Learning what a nanobody needs to bind a polyketide cyclase-like protein

The target is a polyketide cyclase/dehydrase superfamily protein from Streptomyces, and the binder is a nanobody. Residues are numbered sequentially along each chain.

Target sequence: MRYADQPTTHREVRVAADPARVWEIVADVEAMTRWSPELERVEWCDGATGPAVGVRYAGHNRHPLNGEWRTVSEITEYAPGRMLTWCVLDVDGRFGKASEGPADRMAAWSFALSPAPEGGTLLRQSVTIGPGRSGLSAFIERTPEREEAIVAYRLDELGKGMEATLAGIKQAAEDTAAR

Starting nanobody: QVQLVESGGGSVQAGGSLRLSCAASGNISSRAVFGWFRQAPGKEREGVAALIPGTDITYYADSVKGRFTVSLDNAKNTVYLQMNSLKPEDTALYYCAAADRINFHSLDIFKGYDYWGQGTQVTVSA

Every structure and every effect on binding described here is computed from models, and none has been tested in the laboratory.

1. What happens if a greasy side chain in the binder's CDR3 is given a negative charge, by the mutation I102->E? The variant is predicted to be strongly deleterious, so the starting design remains the best design so far. In that design, I102 packs against the target's F139 and Y153, and its backbone hydrogen-bonds to Y153. With E102 the model no longer settles on a trustworthy pose, so there are no new contacts to read. A likely reason is that a charged group is poorly suited to a spot lined by aromatic rings.

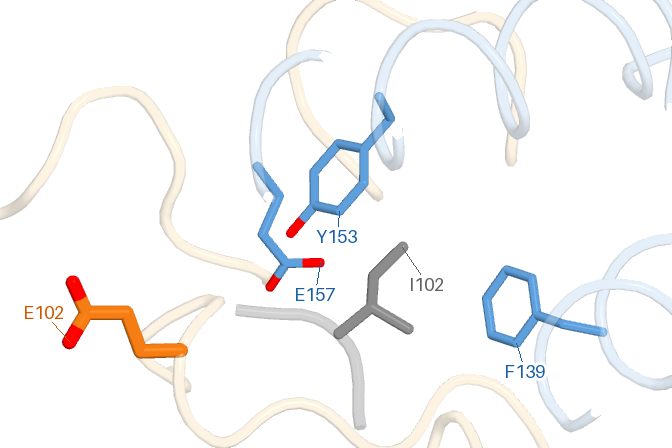
Close-up of I102->E laid onto the earlier design's pose, with the old side chain in gray, the new one in orange and target residues F139, Y153 and E157 in blue. These views use one predicted model apiece and draw its polar contacts as dashes; a bond that most other predictions lack is treated as absent in the text.

2. Does a CDR3 aromatic residue need its ring, or will a smaller greasy side chain do, as in F104->V? Predicted affinity is far lower, and the mutation is not kept. F104 lies against L136, F139, Y153 and R154 of the target. Valine is also hydrophobic, yet the variant yields no reliable pose. Size is the plain difference: valine is probably too small to cover the surface that phenylalanine covers.

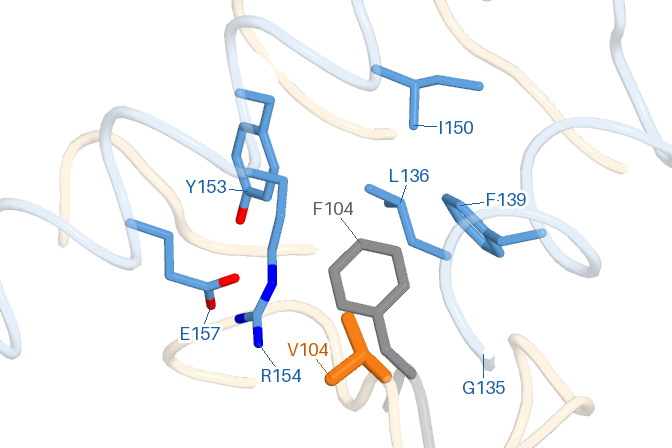
Close-up of F104->V with target residues G135, L136, F139, I150, Y153, R154 and E157.

3. How much does a positive charge matter at position 101 in CDR3, if R101->Q removes it but keeps a polar side chain? The variant is predicted to be neutral, and the starting design is still the one to build on. R101 forms salt bridges with the target's E38 and E157. Q101 gives up both, but hydrogen-bonds to E157 and packs against it. Nearby, the binder's F104 gains contact with E157, while H105 loses a hydrogen bond to W69. The new polar contact with E157 may make up for much of the lost charge pairing.

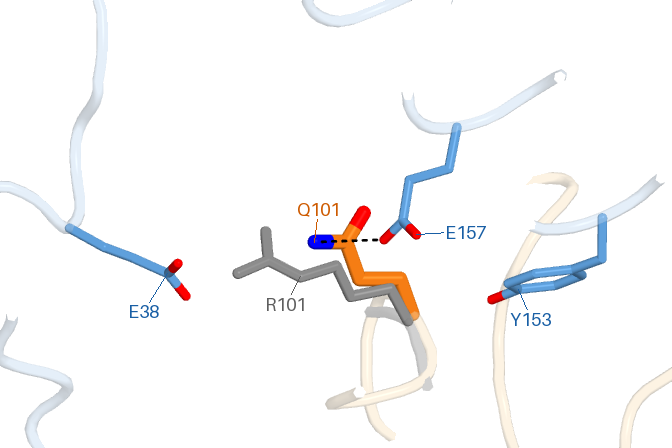
Close-up of R101->Q with target residues E38, Y153 and E157.

4. In CDR2, what does swapping a large aromatic residue for a smaller, more polar ring do, as in Y59->H? This mutation is predicted to be beneficial, and it is carried forward. Y59 packs on the target's F139 and T143, whereas H59 rests on R142 instead. Its neighbors shift too: I52 now reaches F139, and T55 meets A149 and Y153. In exchange, D56 loses a backbone hydrogen bond to R146, and I57 its contact with A149. Perhaps the smaller ring lets the rest of CDR2 sit better on the helices.

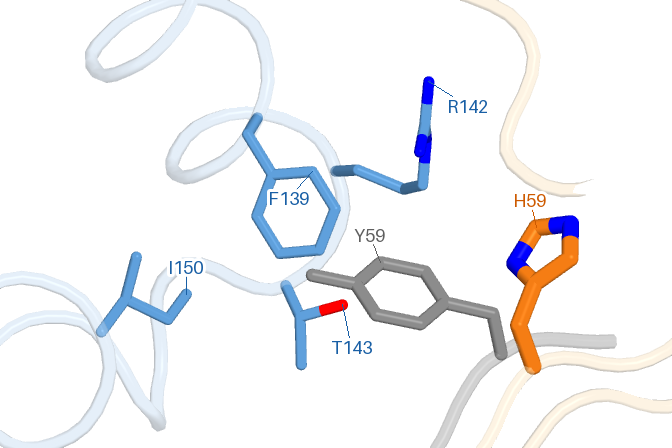
Close-up of Y59->H with target residues F139, R142, T143 and I150.

5. With H59 in place, what if a charged CDR1 residue becomes a short, neutral, polar one through R31->N? The variant is predicted to boost binding, and N31 joins H59 in the best design so far. R31 has a salt bridge with the target's D156, but it also sits near K160, which carries the same charge. N31 hydrogen-bonds to both D156 and K160, and it keeps the backbone hydrogen bond to Y153 and the packing on Y153 and E157. S30, next door, gains a hydrogen bond to K160 as well. Relief from the repulsion at K160 is a reasonable explanation.

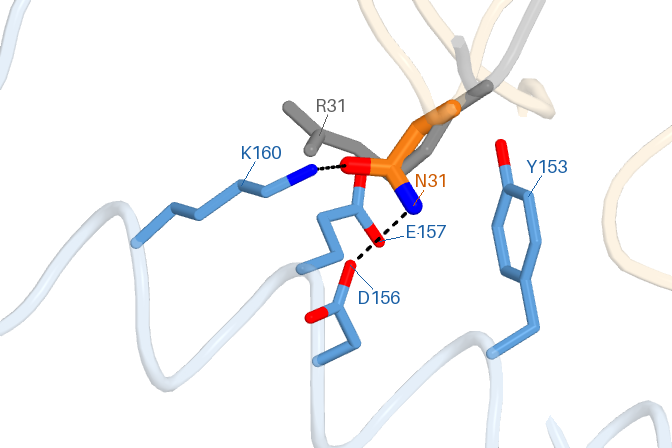
Close-up of R31->N with target residues Y153, D156, E157 and K160.

6. Can a residue near the edge of the interface be trimmed without consequence, as when Y113->S shortens a CDR3 side chain? Predicted affinity is lower, so Y113 stays. The contacts say little about why: both the tyrosine and the serine make only marginal contact with the target's L65. Serine is much smaller, so lost bulk could play a part, but the interface itself does not show how.

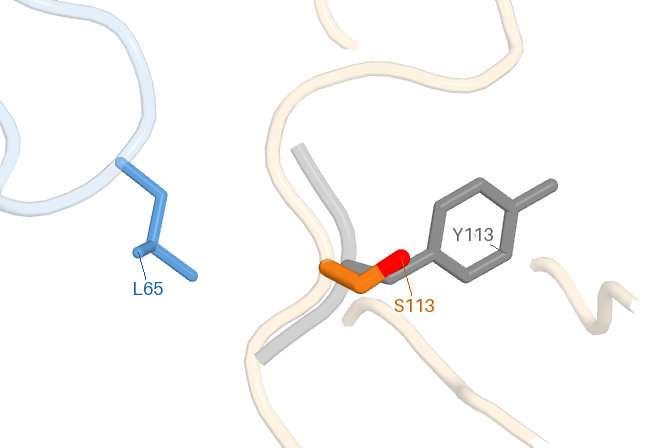
Close-up of Y113->S with target residue L65.

7. Next to it in CDR3, would a big aromatic side chain serve better than a small acidic one, as in D114->W? The mutation is predicted to be deleterious and is dropped. D114 only grazes H63 and L65 on the target, and W114 makes no more than slight contact with L65. The larger changes lie elsewhere. D56 regains its backbone hydrogen bond to R146 and I57 touches A149 again, but N31 loses its hydrogen bond to K160, and T55 its packing on A149 and I150. Tryptophan's bulk may nudge the binder into a less favorable position.

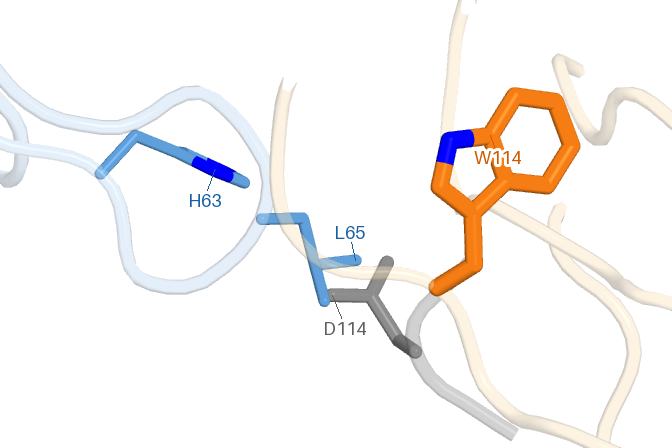
Close-up of D114->W with target residues H63 and L65.

8. If asparagine sits at position 31 in CDR1, could a longer, greasy side chain take its place, as in N31->M? The variant is predicted to diminish binding severely, and N31 is retained. The asparagine hydrogen-bonds to D156 and K160 of the target, while M31 keeps no lasting contact at all, losing even the backbone hydrogen bond to Y153. S30 also lets go of K160, and T55 loses A149 and I150. The natural inference is that methionine cannot satisfy the charged, polar groups that asparagine engages.

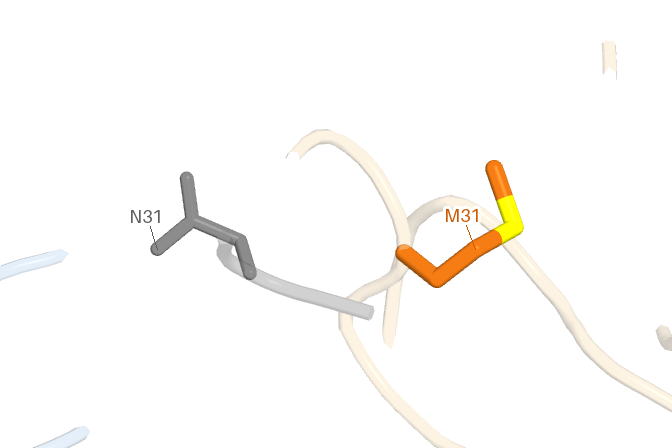
Close-up of N31->M, with the old binder laid onto the new pose and no target residue close enough to be drawn.

9. Position 113 in CDR3 again: what if the tyrosine gives way to a long, positively charged side chain, Y113->K? This one is predicted to be neutral, and the best design so far keeps its tyrosine. Lysine, like tyrosine, only brushes the target's L65. Set beside the poorer result for serine, this hints that a longer side chain is useful here and that an aromatic ring is not essential, though such faint contacts cannot settle the matter.

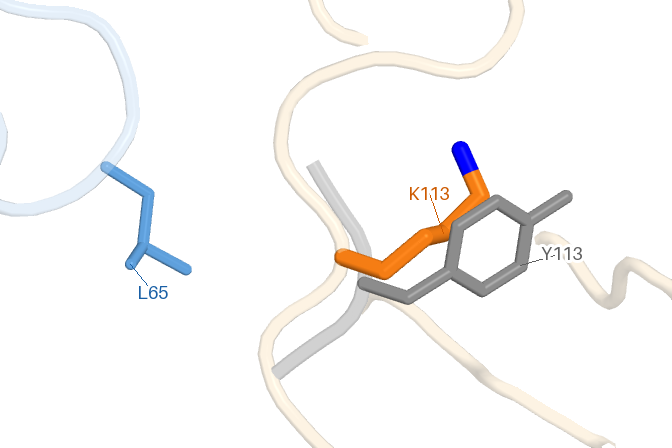
Close-up of Y113->K with target residue L65.

10. Glutamate put a full charge at position 102 in CDR3; what about a milder change to a small, uncharged, polar residue, I102->T? Predicted affinity drops sharply, and I102 is kept. The isoleucine still packs on the target's F139 and Y153, with its backbone hydrogen-bonded to Y153. For T102 the model again offers no dependable pose. Since threonine has no charge, charge alone cannot explain both failures; what the two replacements share is greater polarity at a greasy contact.

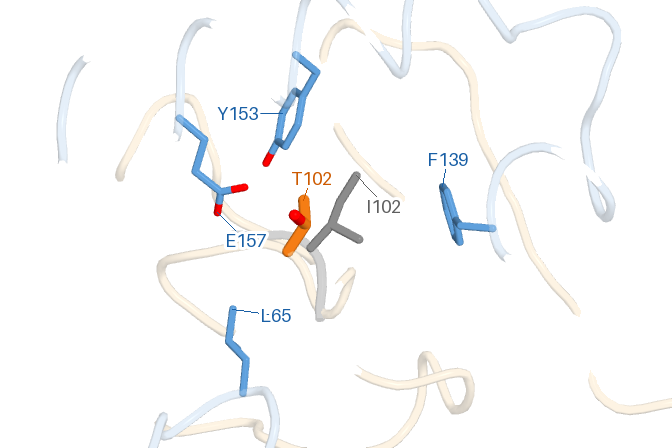
Close-up of I102->T with target residues L65, F139, Y153 and E157.

11. Valine may have been too small for position 104 in CDR3, so does a slightly larger greasy residue suffice, F104->I? It is predicted to be strongly deleterious, and F104 stays. By this stage, the phenylalanine packs on G135, L136, F139, Y153 and R154 of the target. I104 holds on to R154 alone. The disturbance spreads to CDR2, where T55 loses A149 and I150, and I57 loses T143. Hydrophobic character is evidently not enough by itself; the broad aromatic ring seems to be what fills this site.

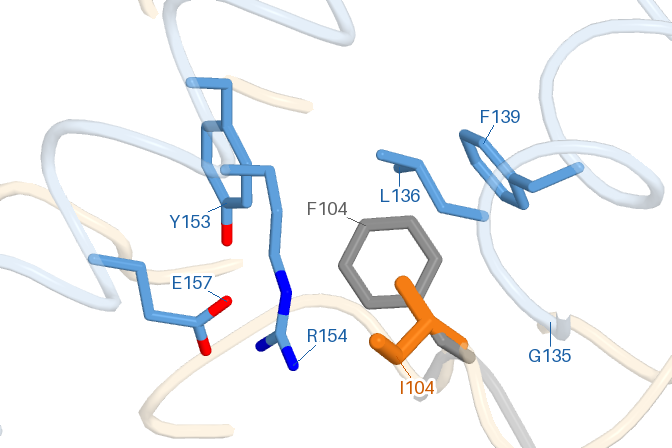
Close-up of F104->I with target residues G135, L136, F139, Y153, R154 and E157.

12. At position 114 in CDR3, what does reversing the charge do, D114->K? The mutation is predicted to be beneficial, and K114 now joins H59 and N31 in the best design so far. Contacts offer almost no explanation. D114 lightly touches the target's H63 and L65, and K114 lightly touches L65. Losing the negative charge cannot be the whole story, because tryptophan lost it too and fared worse. The lysine's positive charge may help at longer range, but that remains a guess.

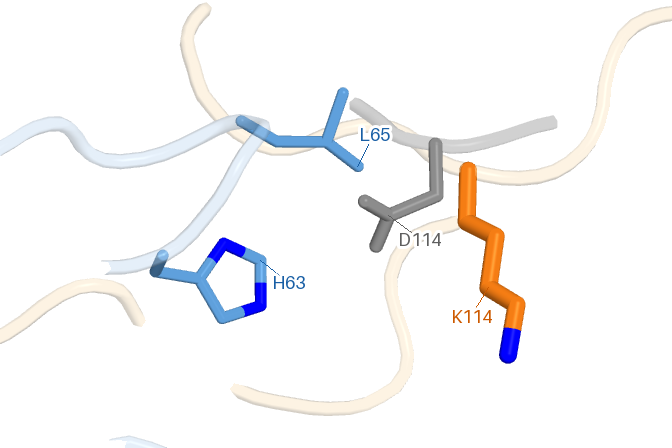
Close-up of D114->K with target residues H63 and L65.

13. Could a small polar residue in CDR1 be traded for a bulkier, greasy one, S30->L? Predicted affinity is lower, and the serine stays. S30 hydrogen-bonds to the target's K160, whereas L30 finds no steady partner. The neighbors suffer as well: N31 loses its hydrogen bonds to D156 and K160, and I52 its packing on Y153. Leucine cannot form a side-chain hydrogen bond, which probably accounts for at least part of the loss.

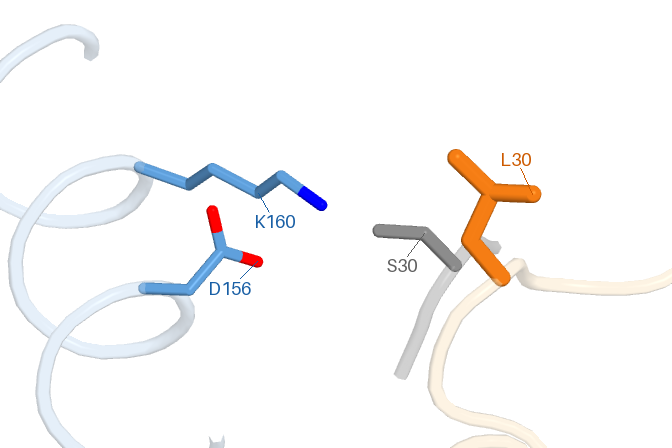
Close-up of S30->L with target residues D156 and K160.

14. If a ring is what position 104 in CDR3 requires, will a smaller, polar ring do, F104->H? The variant is predicted to diminish binding greatly, so phenylalanine is kept. H104 does form new hydrogen bonds to the target's R154 and E157, and it still packs on R154. But it abandons G135, L136, F139 and Y153, and L107 loses F139. The new polar contacts apparently do not repay the lost greasy ones.

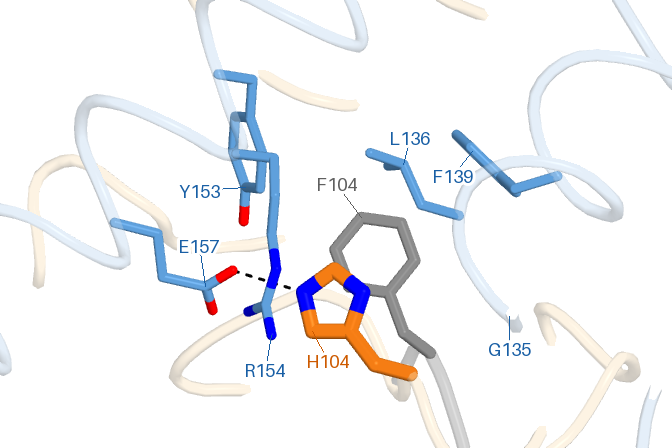
Close-up of F104->H with target residues G135, L136, F139, Y153, R154 and E157.

15. When the positive charge at position 101 in CDR3 is preserved but its carrier changes, as in R101->K, does anything shift? The prediction is neutral, and arginine remains. R101 pairs with both E38 and E157 on the target. K101 keeps the salt bridge and packing with E157 but releases E38. Together with the glutamine result, this suggests that contact with E157 is the common thread and that the E38 bridge adds little.

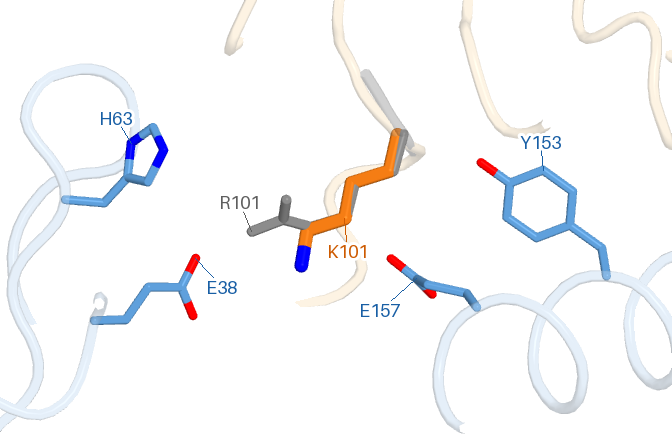
Close-up of R101->K with target residues E38, H63, Y153 and E157.

16. What follows from replacing a CDR2 hydroxyl with a methyl group of similar size, T55->V? Binding is predicted to be about the same, so the threonine is left in place. Either residue packs on A149, I150 and Y153 of the target. V55 adds a backbone hydrogen bond to R146, and D56 forms a salt bridge with R146, but I52 loses Y153. Similar size and shape likely explain why the swap is tolerated.

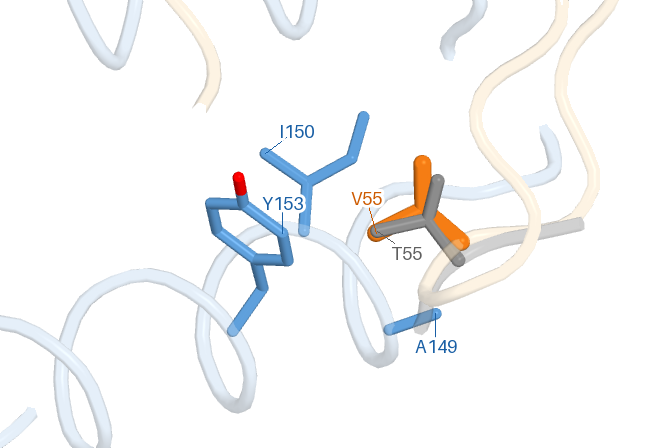
Close-up of T55->V with target residues A149, I150 and Y153.

17. Does position 105 in CDR3 depend on a polar ring, or can it accept a greasy chain, H105->L? The mutation is predicted to be neutral and is not adopted. H105 packs on the target's W69, and its backbone hydrogen-bonds to R94. L105 keeps both interactions and also packs on R94. Because the backbone bond survives and either side chain can cover W69, the exchange probably costs little.

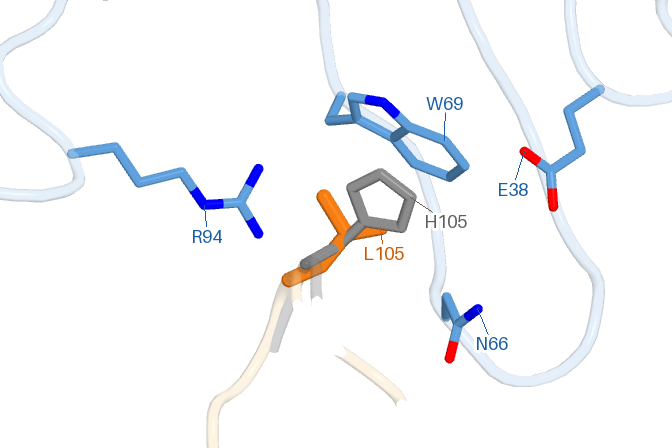
Close-up of H105->L with target residues E38, N66, W69 and R94.

The overall best design is therefore the starting nanobody with Y59->H, R31->N and D114->K, and its predicted affinity is far higher than that of the start.

Final nanobody: QVQLVESGGGSVQAGGSLRLSCAASGNISSNAVFGWFRQAPGKEREGVAALIPGTDITHYADSVKGRFTVSLDNAKNTVYLQMNSLKPEDTALYYCAAADRINFHSLDIFKGYKYWGQGTQVTVSA

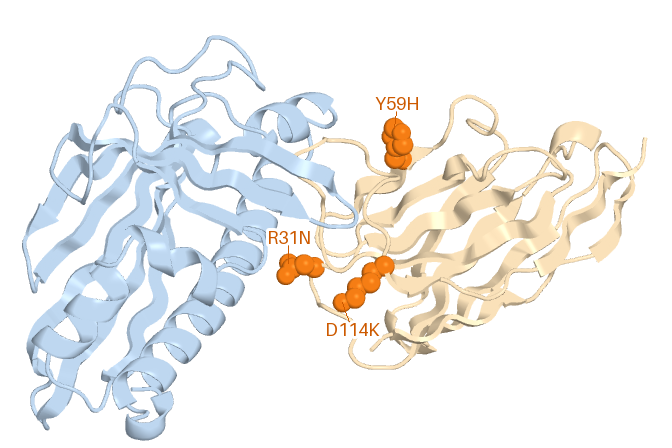
The whole final complex, with the target in pale blue, the binder in pale orange and the side chains that differ from the start as orange spheres.

What does this target want from a binder? The predictions favor a greasy CDR3 core set against its helices. Position 104 carries the most evidence: it calls for phenylalanine, since valine, isoleucine and histidine all fail badly. Position 102 wants a hydrophobic residue such as isoleucine against F139 and Y153, and both polar replacements there should be avoided.

CDR1 has the opposite taste. Near D156 and K160, small polar side chains are preferred, with asparagine at 31 and serine at 30; greasy replacements are predicted to hurt at both, and arginine at 31 is weaker than asparagine.

In CDR2, histidine at 59 is favored over tyrosine, the only comparison made there, while 55 accepts threonine or valine. Some CDR3 positions are also forgiving: 101 takes arginine, lysine or glutamine, all of which keep contact with E157, and 105 takes histidine or leucine over W69.

At the rim, lysine is favored at 114 and tryptophan is best avoided, while 113 tolerates tyrosine or lysine but not serine. The contacts explain these last preferences poorly, so they deserve the most caution.